The target was a transcriptional regulator from Streptomyces, possibly a single domain of it: MLATRLSAMLPGVATVRVTLRDPRMGWPRIDASAHDEHGKRVRVSHAQSQVAARWIIRAHPEAGWQQSRAFNLRTAELDADGGR

The starting design was an 86-residue minibinder: NEEEEELAADARDAILDNFEGEEDPEIQRILRRVDSASLEQAERIFDEILRKLDASEDEEMNQSYIRLLFRANRMINRHKRERAAQ

Computed backbone of the complex, before any changes:
């Protein structure tokens, strides 16, 4: 289950925000930031962020990714932050 | 502190990059390249693995690509720490 896998990889993280950057340079850029239950940034490795982002995107194929979206690890719900 | 958190993240990545029993020749080849890479090579290989992961729908291969990402990232961070210590 996605939320369980993310929680195991990202201890202390309550939310992962995924951002797809404009690929006008010929390839897409995917960024992820992790935050605790108080909204404070939690440091994760670059590889952890790239894997987490990809897991979240693949789990939500109908979501629009024109804007950043937040995935809540506790509820397993994707937050529609400004899109879809 | 920042350095301690970075080392903890590396330790978590190390748990996740177990290649015991890996038989796929492409994965073994990439692993050897990562393990002998300079900083710049490891950064290139990391991006190459990301592209392979993005292009693949094979879940078994994707698990291997993810383990390779953790390994390459640790190599990159090790090189950066060595550069910073000079």
């Amino acid at each position: 289950m996605l939320a369980t896998r993310l929680s195991a990889m990202l201890p202390g993280v309550a939310t992962v925000r995924v951002t797809l950057r404009d690929p006008r340079m010929g390839w897409p850029r995917i960024d992820a930031s992790a935050h605790d239950e108080h909204g404070k940034r939690v440091r994760v490795s670059h590889a952890q962020s790239q894997v987490a982002a990809r897991w979240i995107i693949r789990a939500h194929p109908e979501a629009g990714w024109q804007q950043s979206r937040a995935f809540n690890l506790r509820t397993a719900e994707l937050d529609a932050d400004g899109g879809r | 502190n920042e350095e301690e958190e970075e080392l903890a993240a590396d330790a978590r990545d190390a748990i996740l990059d177990n290649f015991e029993g890996e038989e796929d020749p492409e994965i073994q080849r990439i692993l050897r390249r990562v393990d002998s890479a300079s900083l710049e090579q490891a950064e290139r290989i990391f991006d190459e693995i990301l592209r392979k992961l993005d292009a693949s729908e094979d879940e078994e291969m994707n698990q291997s690509y993810i383990r390779l990402l953790f390994r390459a990232n640790r190599m990159i961070n090790r090189h950066k720490r060595e550069r910073a210590a000079q």

The site centred on the target helix bearing His46, Ala47, Gln48, Gln50, Val51, Arg54, Trp55 and Arg58. It also took in Ala8 and Met9 on another helix, and Trp27, Arg43, Val44 and Ser45 in loops. Every structure and binding effect described here was computed, not measured. All replacements were in the binder, each variant being built on the current lead and compared with it.

## Variant 1

D13G changed an aspartate hydrogen-bonded to target Ser45, and F46V a ring resting against target His46, Ala47 and Gln50. Predicted affinity was far lower, and the starting design remained the lead. The variant could not be placed reliably on the target. Losing the hydrogen bond, shrinking the ring or weakening helix 1 with glycine could each have contributed.

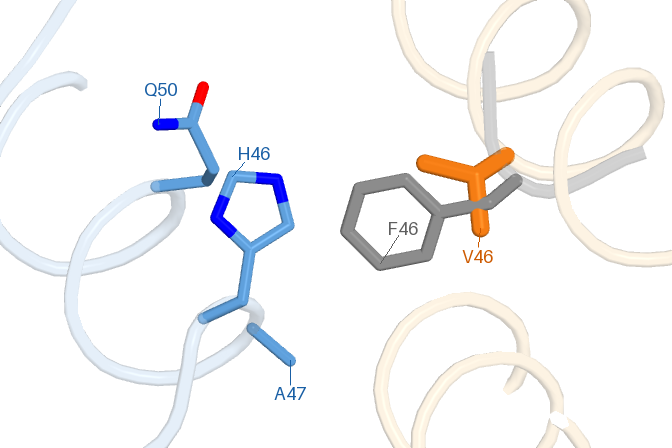
F46V overlaid on the earlier pose beside target His46, Ala47 and Gln50, with the old side chain gray, the new one orange and target residues blue. In every panel, a dashed line is a polar contact in that particular model; the text follows the consensus of the predictions, so the two can differ.

## Variant 2

L7Y, L16Y and L53W came together. Leu7 had no persistent target contact, Leu16 grazed target Met9, and Leu53 made a backbone hydrogen bond to target Arg58. Predicted binding was improved, and this became the current lead. Trp53 kept that bond and spread across target Val51, Arg54, Trp55 and Arg58, while neither tyrosine made a steady contact. The indole was the likeliest contributor, since it can cover both hydrophobic groups and arginine stems, but it was not tested alone.

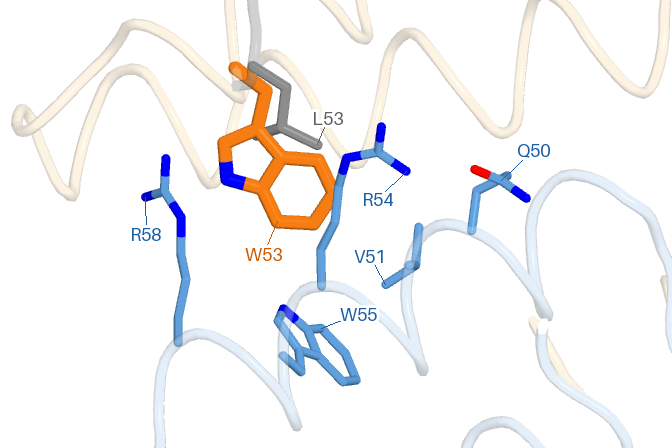
L53W beside target Gln50, Val51, Arg54, Trp55 and Arg58.

## Variant 3

E6A altered a glutamate with no steady contact in the current lead, and N62D an asparagine just within reach of target Arg58. The variant outperformed the lead in silico, and both replacements were carried forward. Asp62 formed a salt bridge with Arg58, while Ala6 stayed off the target. The charge pair plausibly outweighed the contacts lost from binder Arg51 to target Trp27 and binder Phe70 to target Val51.

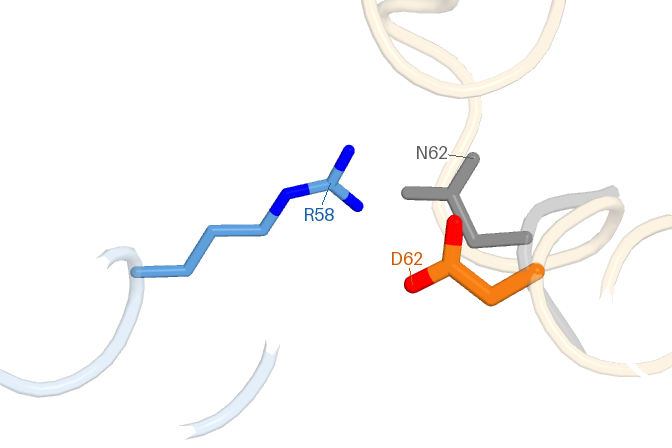
N62D beside target Arg58.

## Variant 4

E4A, F46D and I66V were combined. Glu4 lay clear of the target, Phe46 covered target His46, Ala47 and Gln50, and Ile66 met target Val51 and Trp55. The set was predicted to be damaging and was dropped. Val66 kept both partners, and binder Tyr16 gained a hydrogen bond to the backbone of target Met9. Asp46 offered only a hydrogen bond to His46, probably a poor exchange for the ring's packing.

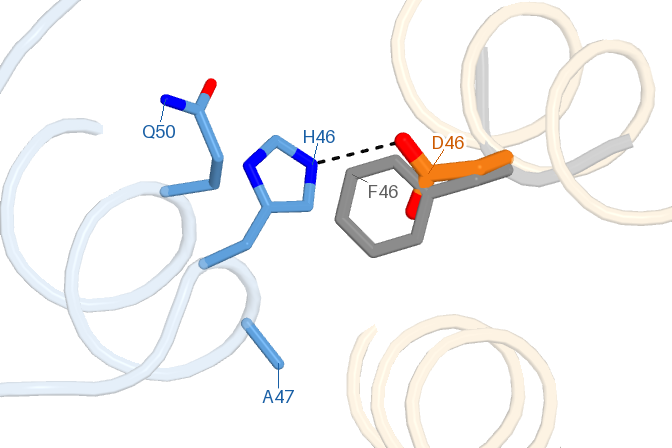
F46D beside target His46, Ala47 and Gln50.

## Variant 5

Y16L and W53L restored two leucines, alongside I66T. On the target, Tyr16 had been touching Met9, Trp53 the patch from Val51 to Arg58, and Ile66 Val51 and Trp55. The variant was far inferior by the score. Leu16 and Thr66 kept those partners, but Leu53 retained only the backbone bond, and binder Leu50 left target Gln50. Thinner hydrophobic cover probably cost more than binder Asp62 gained by reaching target Arg5 and Trp55.

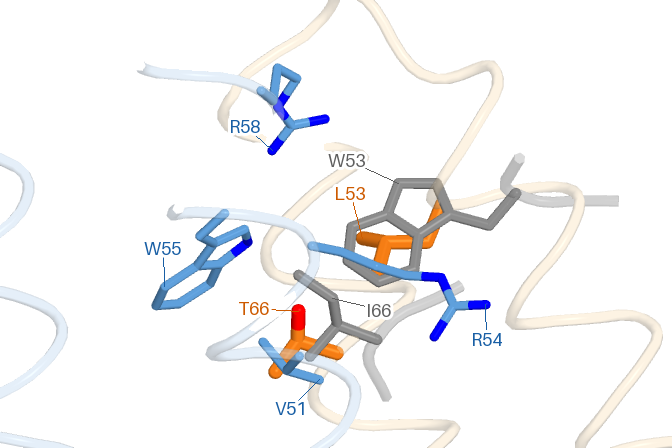
W53L and I66T beside target Val51, Arg54, Trp55 and Arg58.

## Variant 6

E4A and F46D returned without I66V, again changing a glutamate away from the interface and the ring over target His46, Ala47 and Gln50. Predicted affinity was lower. Asp46 again made just a hydrogen bond to His46, although binder Arg51 regained target Trp27. Variant 4's decline therefore did not require Val66, and the missing ring was the likelier cause.

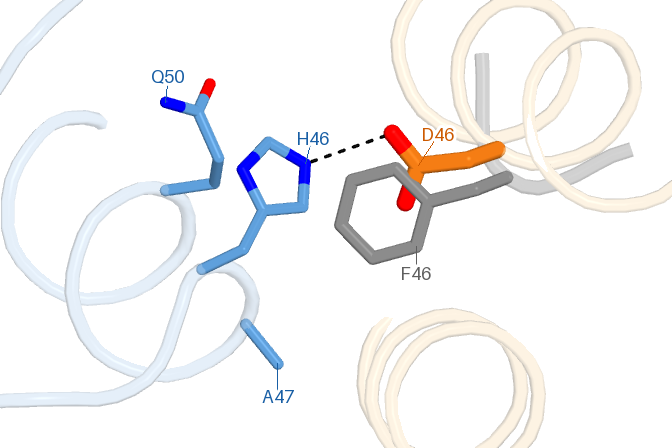
F46D with target His46, Ala47 and Gln50.

## Variant 7

L50V, D54E and F70Y were applied next. On the target, Leu50 lay against Gln50 and Arg54, Asp54 paired with Arg54 and Arg58, and Phe70 sat among Met9, Ala47 and Gln48. Predicted binding was sharply reduced, and no dependable complex emerged. The changes were chemically conservative, which suggested a close fit sensitive to branching, length or an added hydroxyl.

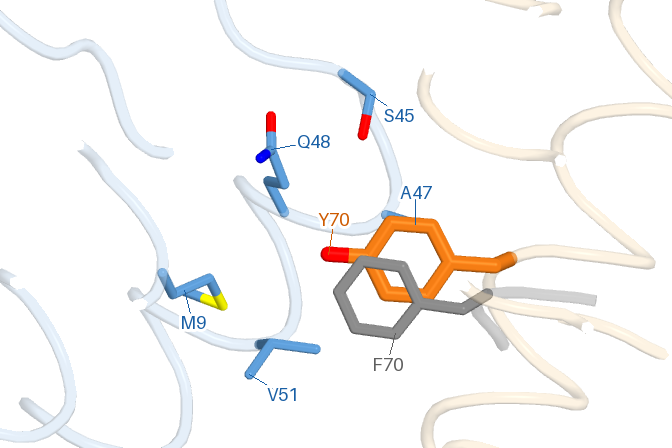
F70Y beside target Met9, Ser45, Ala47, Gln48 and Val51.

## Variant 8

D13E lengthened the partner of target Ser45, while F46L and F70M replaced the two rings meeting target Ala47 and its neighbours. The variant underperformed badly in silico, and its position on the target was uncertain. Leucine and methionine are both hydrophobic, so flat aromatic shape may have mattered here, though D13E could have shared the cost.

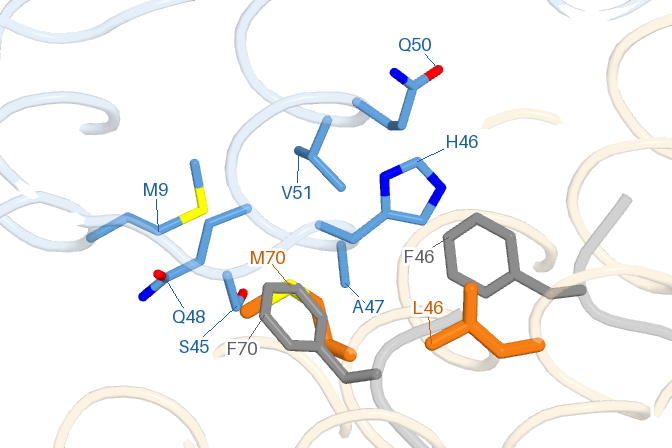
F70M and F46L beside target Met9 and residues from Ser45 to Val51.

## Variant 9

L50E changed the leucine against target Gln50 and Arg54, L69W one skimming target Ala47 and Val51, and F70A the ring by target Met9, Ala47 and Gln48. Predicted affinity was much lower, with no trustworthy binding arrangement. A tryptophan next door apparently could not make up for removing Phe70 and putting a charge at position 50, and may itself have crowded the interface.

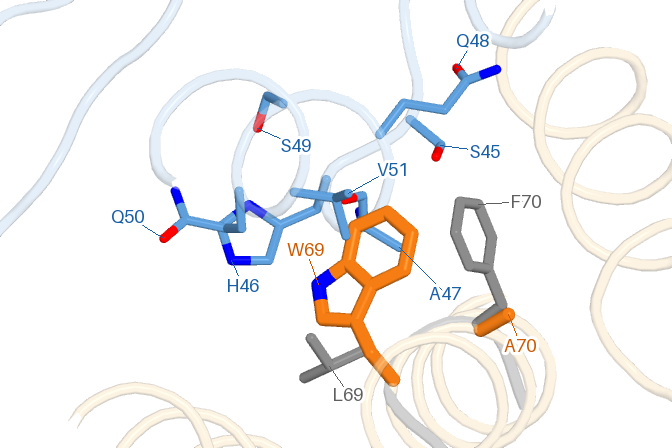
L69W and F70A overlaid on the earlier pose beside target Ser45 to Val51.

## Variant 10

N1S and A9D changed residues without lasting target contacts, and I66V trimmed the side chain on target Val51 and Trp55. The combination was predicted to be advantageous and became the current lead. Asp9 formed a salt bridge with target Arg43 and touched target Ser45. Binder Glu5 also paired with Arg43, although binder Arg12 came close to that like charge. Ser1 stayed off the target and Val66 held only Val51, so the acids around Arg43 seemed the best explanation.

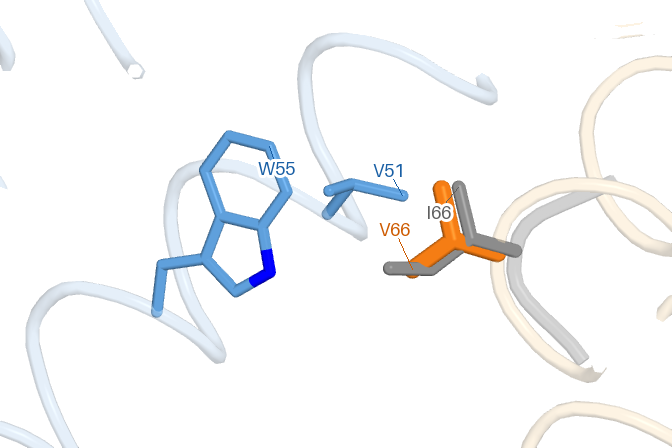
I66V beside target Val51 and Trp55.

## Variant 11

D9K reversed the charge paired with target Arg43, and W53Q replaced the indole over target Val51, Arg54, Trp55 and Arg58. Predicted binding was greatly reduced. Lys9 lay against target Arg43 and Val44, setting two positive charges together, and Gln53 only brushed the helix. Repulsion at one end of the site and lost packing at the other probably both counted.

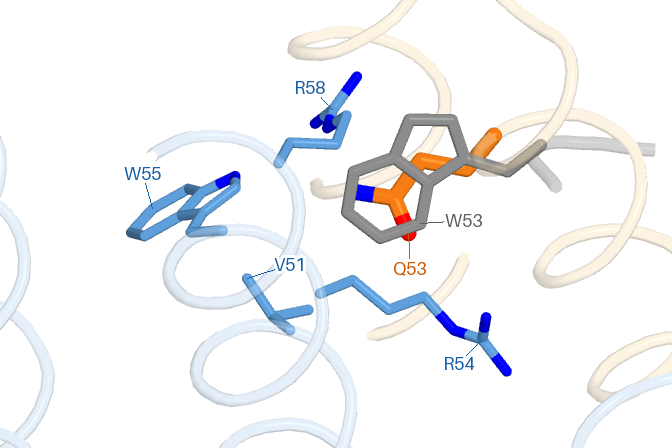
W53Q beside target Val51, Arg54, Trp55 and Arg58.

## Variant 12

D13S, V66A and N73T altered the residues touching target Ser45, Val51 and Ala47, respectively. The result was inferior by the score. Ala66 met target Val51 and Trp55, and Thr73 kept Ala47, but Ser13 made no steady contact, and binder Asp9 lost target Arg43 and Ser45. Helix 1 appeared to have loosened its hold on that loop, despite new contacts elsewhere.

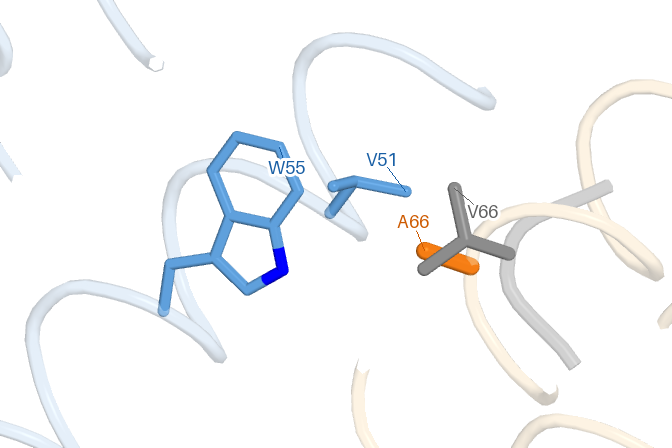
V66A beside target Val51 and Trp55.

## Variant 13

D9T changed the acid at target Arg43 and Ser45, and V66Q the valine on target Val51. This pair underperformed in silico. Thr9 kept Ser45 without the salt bridge, and binder Arg12 withdrew from target Arg43 and Gln48. Gln66 reached target Val51 and Trp55, but brought an amide to a hydrophobic spot. Either that mismatch or the missing charge could explain the decline.

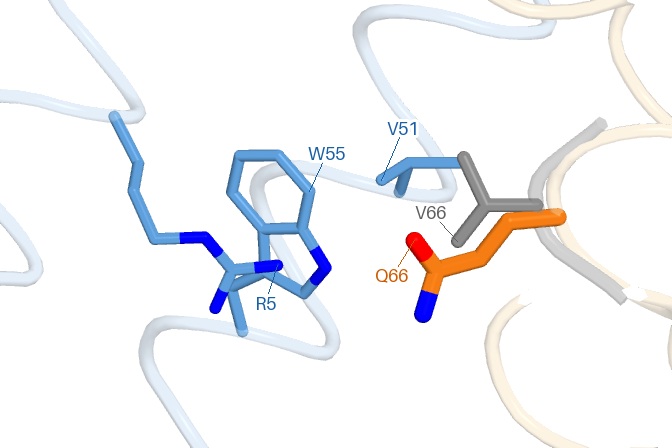
V66Q beside target Arg5, Val51 and Trp55.

## Variant 14

E5R, R12K and W53R were made together. On the target, Glu5 paired with Arg43, Arg12 lay along Arg43, Val44 and Gln48, and Trp53 covered the patch from Val51 to Arg58. The set was predicted to be severely damaging, and the binder found no convincing placement. Added positive charge facing an arginine-rich surface, together with the loss of the indole, was a plausible cause.

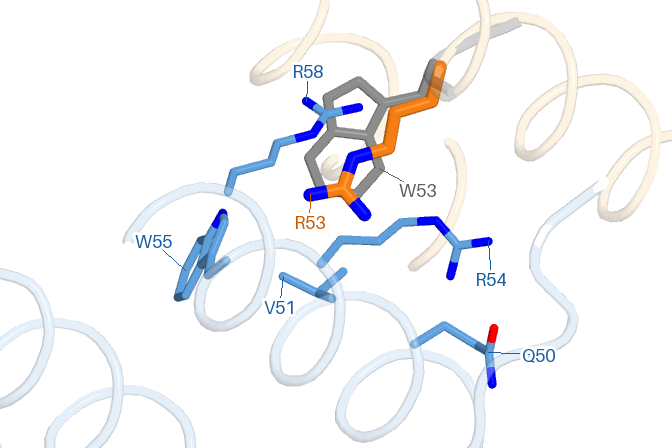
W53R overlaid on the earlier pose beside target Gln50, Val51, Arg54, Trp55 and Arg58.

## Variant 15

Y16L and W53L were repeated with position 66 left alone, replacing the rings on target Met9 and on the Val51 to Arg58 patch. Predicted affinity was lower. Leu16 kept Met9 and added target Gln48, whereas Leu53 made only glancing contacts. Binder Phe46 and Leu50 both lost target Gln50, and binder Arg51 lost target Trp27. This pointed to Trp53 as the more important ring, perhaps also helping to seat helix 3.

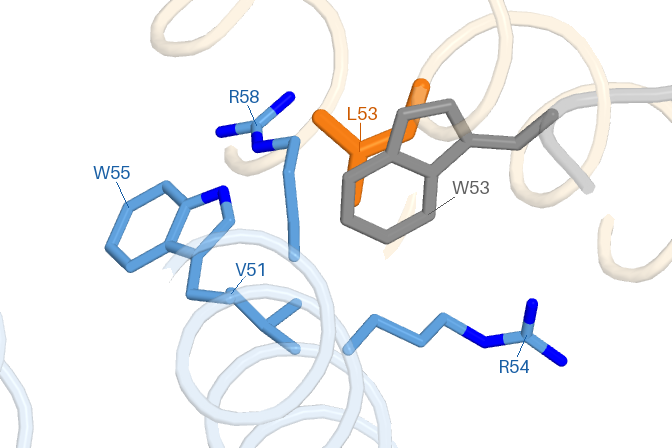
W53L beside target Val51, Arg54, Trp55 and Arg58.

## Variant 16

E5K, D13E and V66A changed the partners of target Arg43, Ser45 and Val51, in that order. Predicted binding was reduced. Glu13 preserved the hydrogen bond and Ala66 still touched Val51, but Lys5 put a positive charge beside Arg43, and binder Arg12 lost its packing against target Arg43 and Gln48. The charge reversal was the most evident liability.

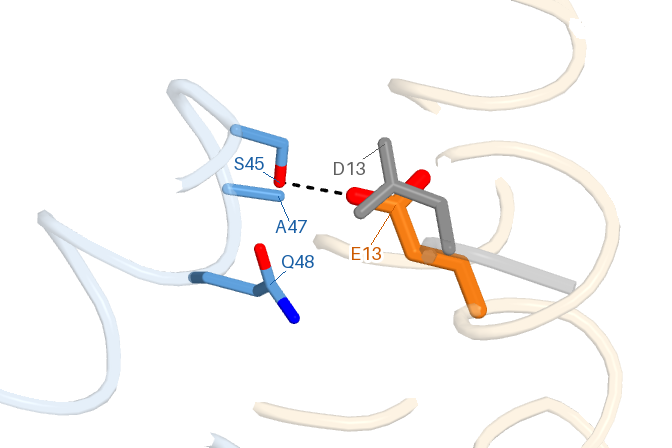
D13E beside target Ser45, Ala47 and Gln48.

## Variant 17

L50D replaced the leucine on target Gln50 and Arg54, and N73W the asparagine on target Ala47. By the score, the variant was markedly inferior. Trp73 reached target Trp27, His46 and Ala47, but binder Phe46 lost its hold on target His46, Ala47 and Gln50, and Asp50 scarcely reached Arg54. The new indole seemed to have displaced Phe46 just as its neighbour's packing was removed.

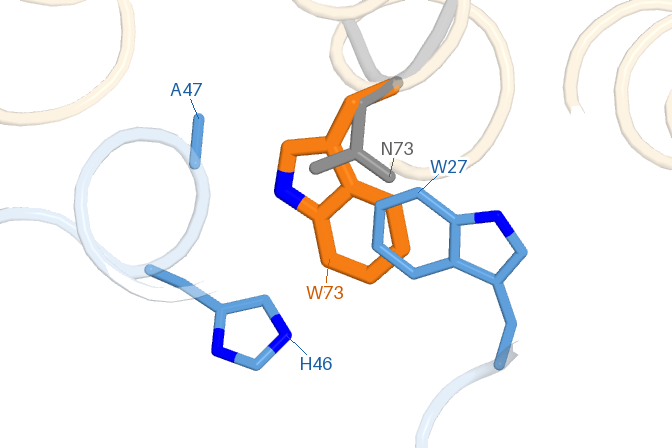
N73W beside target Trp27, His46 and Ala47, with the old binder overlaid on the new pose.

## Variant 18

L50S, D54K and F70V came next. On the target, Leu50 touched Gln50 and Arg54, Asp54 paired with Arg54, and Phe70 met Met9, Ala47, Gln48 and Val51. Predicted affinity was far lower, and the complex could not be modelled with confidence. Shrinking two hydrophobic side chains while turning an attraction into a likely repulsion offered several possible causes.

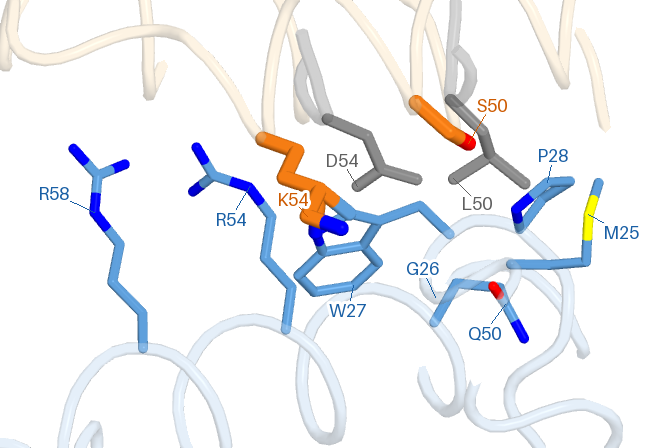
D54K and L50S beside target Met25 to Pro28, Gln50, Arg54 and Arg58.

## Variant 19

L50E and W53L changed the leucine on target Gln50 and Arg54 and the indole on the adjoining patch. The pair was predicted to be strongly damaging. Glu50 formed a salt bridge with Arg54 but lost Gln50, and Leu53 kept only its backbone bond to target Arg58. Binder Asp62 reached target Arg5 and Trp55, yet the added polar contacts apparently could not replace the packing.

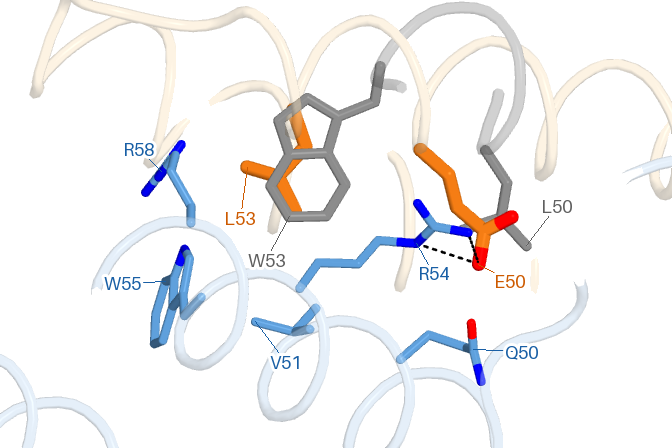
W53L and L50E beside target Gln50, Val51, Arg54, Trp55 and Arg58.

## The final design

Variant 10 was the best overall, carrying N1S, E6A, L7Y, A9D, L16Y, L53W, N62D and I66V. Its interface was modelled with confidence, and its predicted binding was greatly improved over the start.

Final sequence: SEEEEAYADDARDAIYDNFEGEEDPEIQRILRRVDSASLEQAERIFDEILRKWDASEDEEMDQSYVRLLFRANRMINRHKRERAAQ

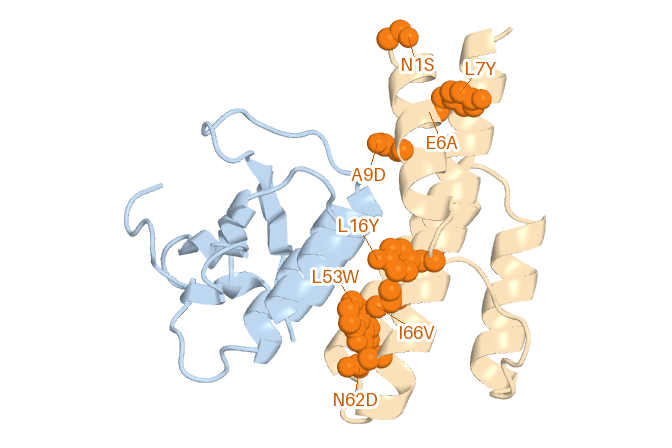
The final complex, with the target pale blue, the binder pale orange and side chains that differ from the start as orange spheres.

## What this target wants

The predictions favored a hydrophobic centre flanked by acids, although replacements always came in groups, so individual roles remain inferences. In the centre they favored binder Phe46 and Phe70 around target Ala47, Leu50 against target Gln50 and Arg54, and Trp53 across target Val51, Arg54, Trp55 and Arg58. Binder position 66 suited valine or isoleucine against target Val51.

At the edges, they favored binder Glu5 and Asp9 for target Arg43, Asp13 for target Ser45, Asp54 for target Arg54 and Asp62 for target Arg58. They argued against adding positive charges opposite those arginines, replacing the central rings, or putting a bulky residue at binder position 73 that could crowd Phe46. Acids fared poorly at binder positions 46 and 50, even when they found a partner. In these models, charge pairs served best around the hydrophobic centre while that centre stayed intact.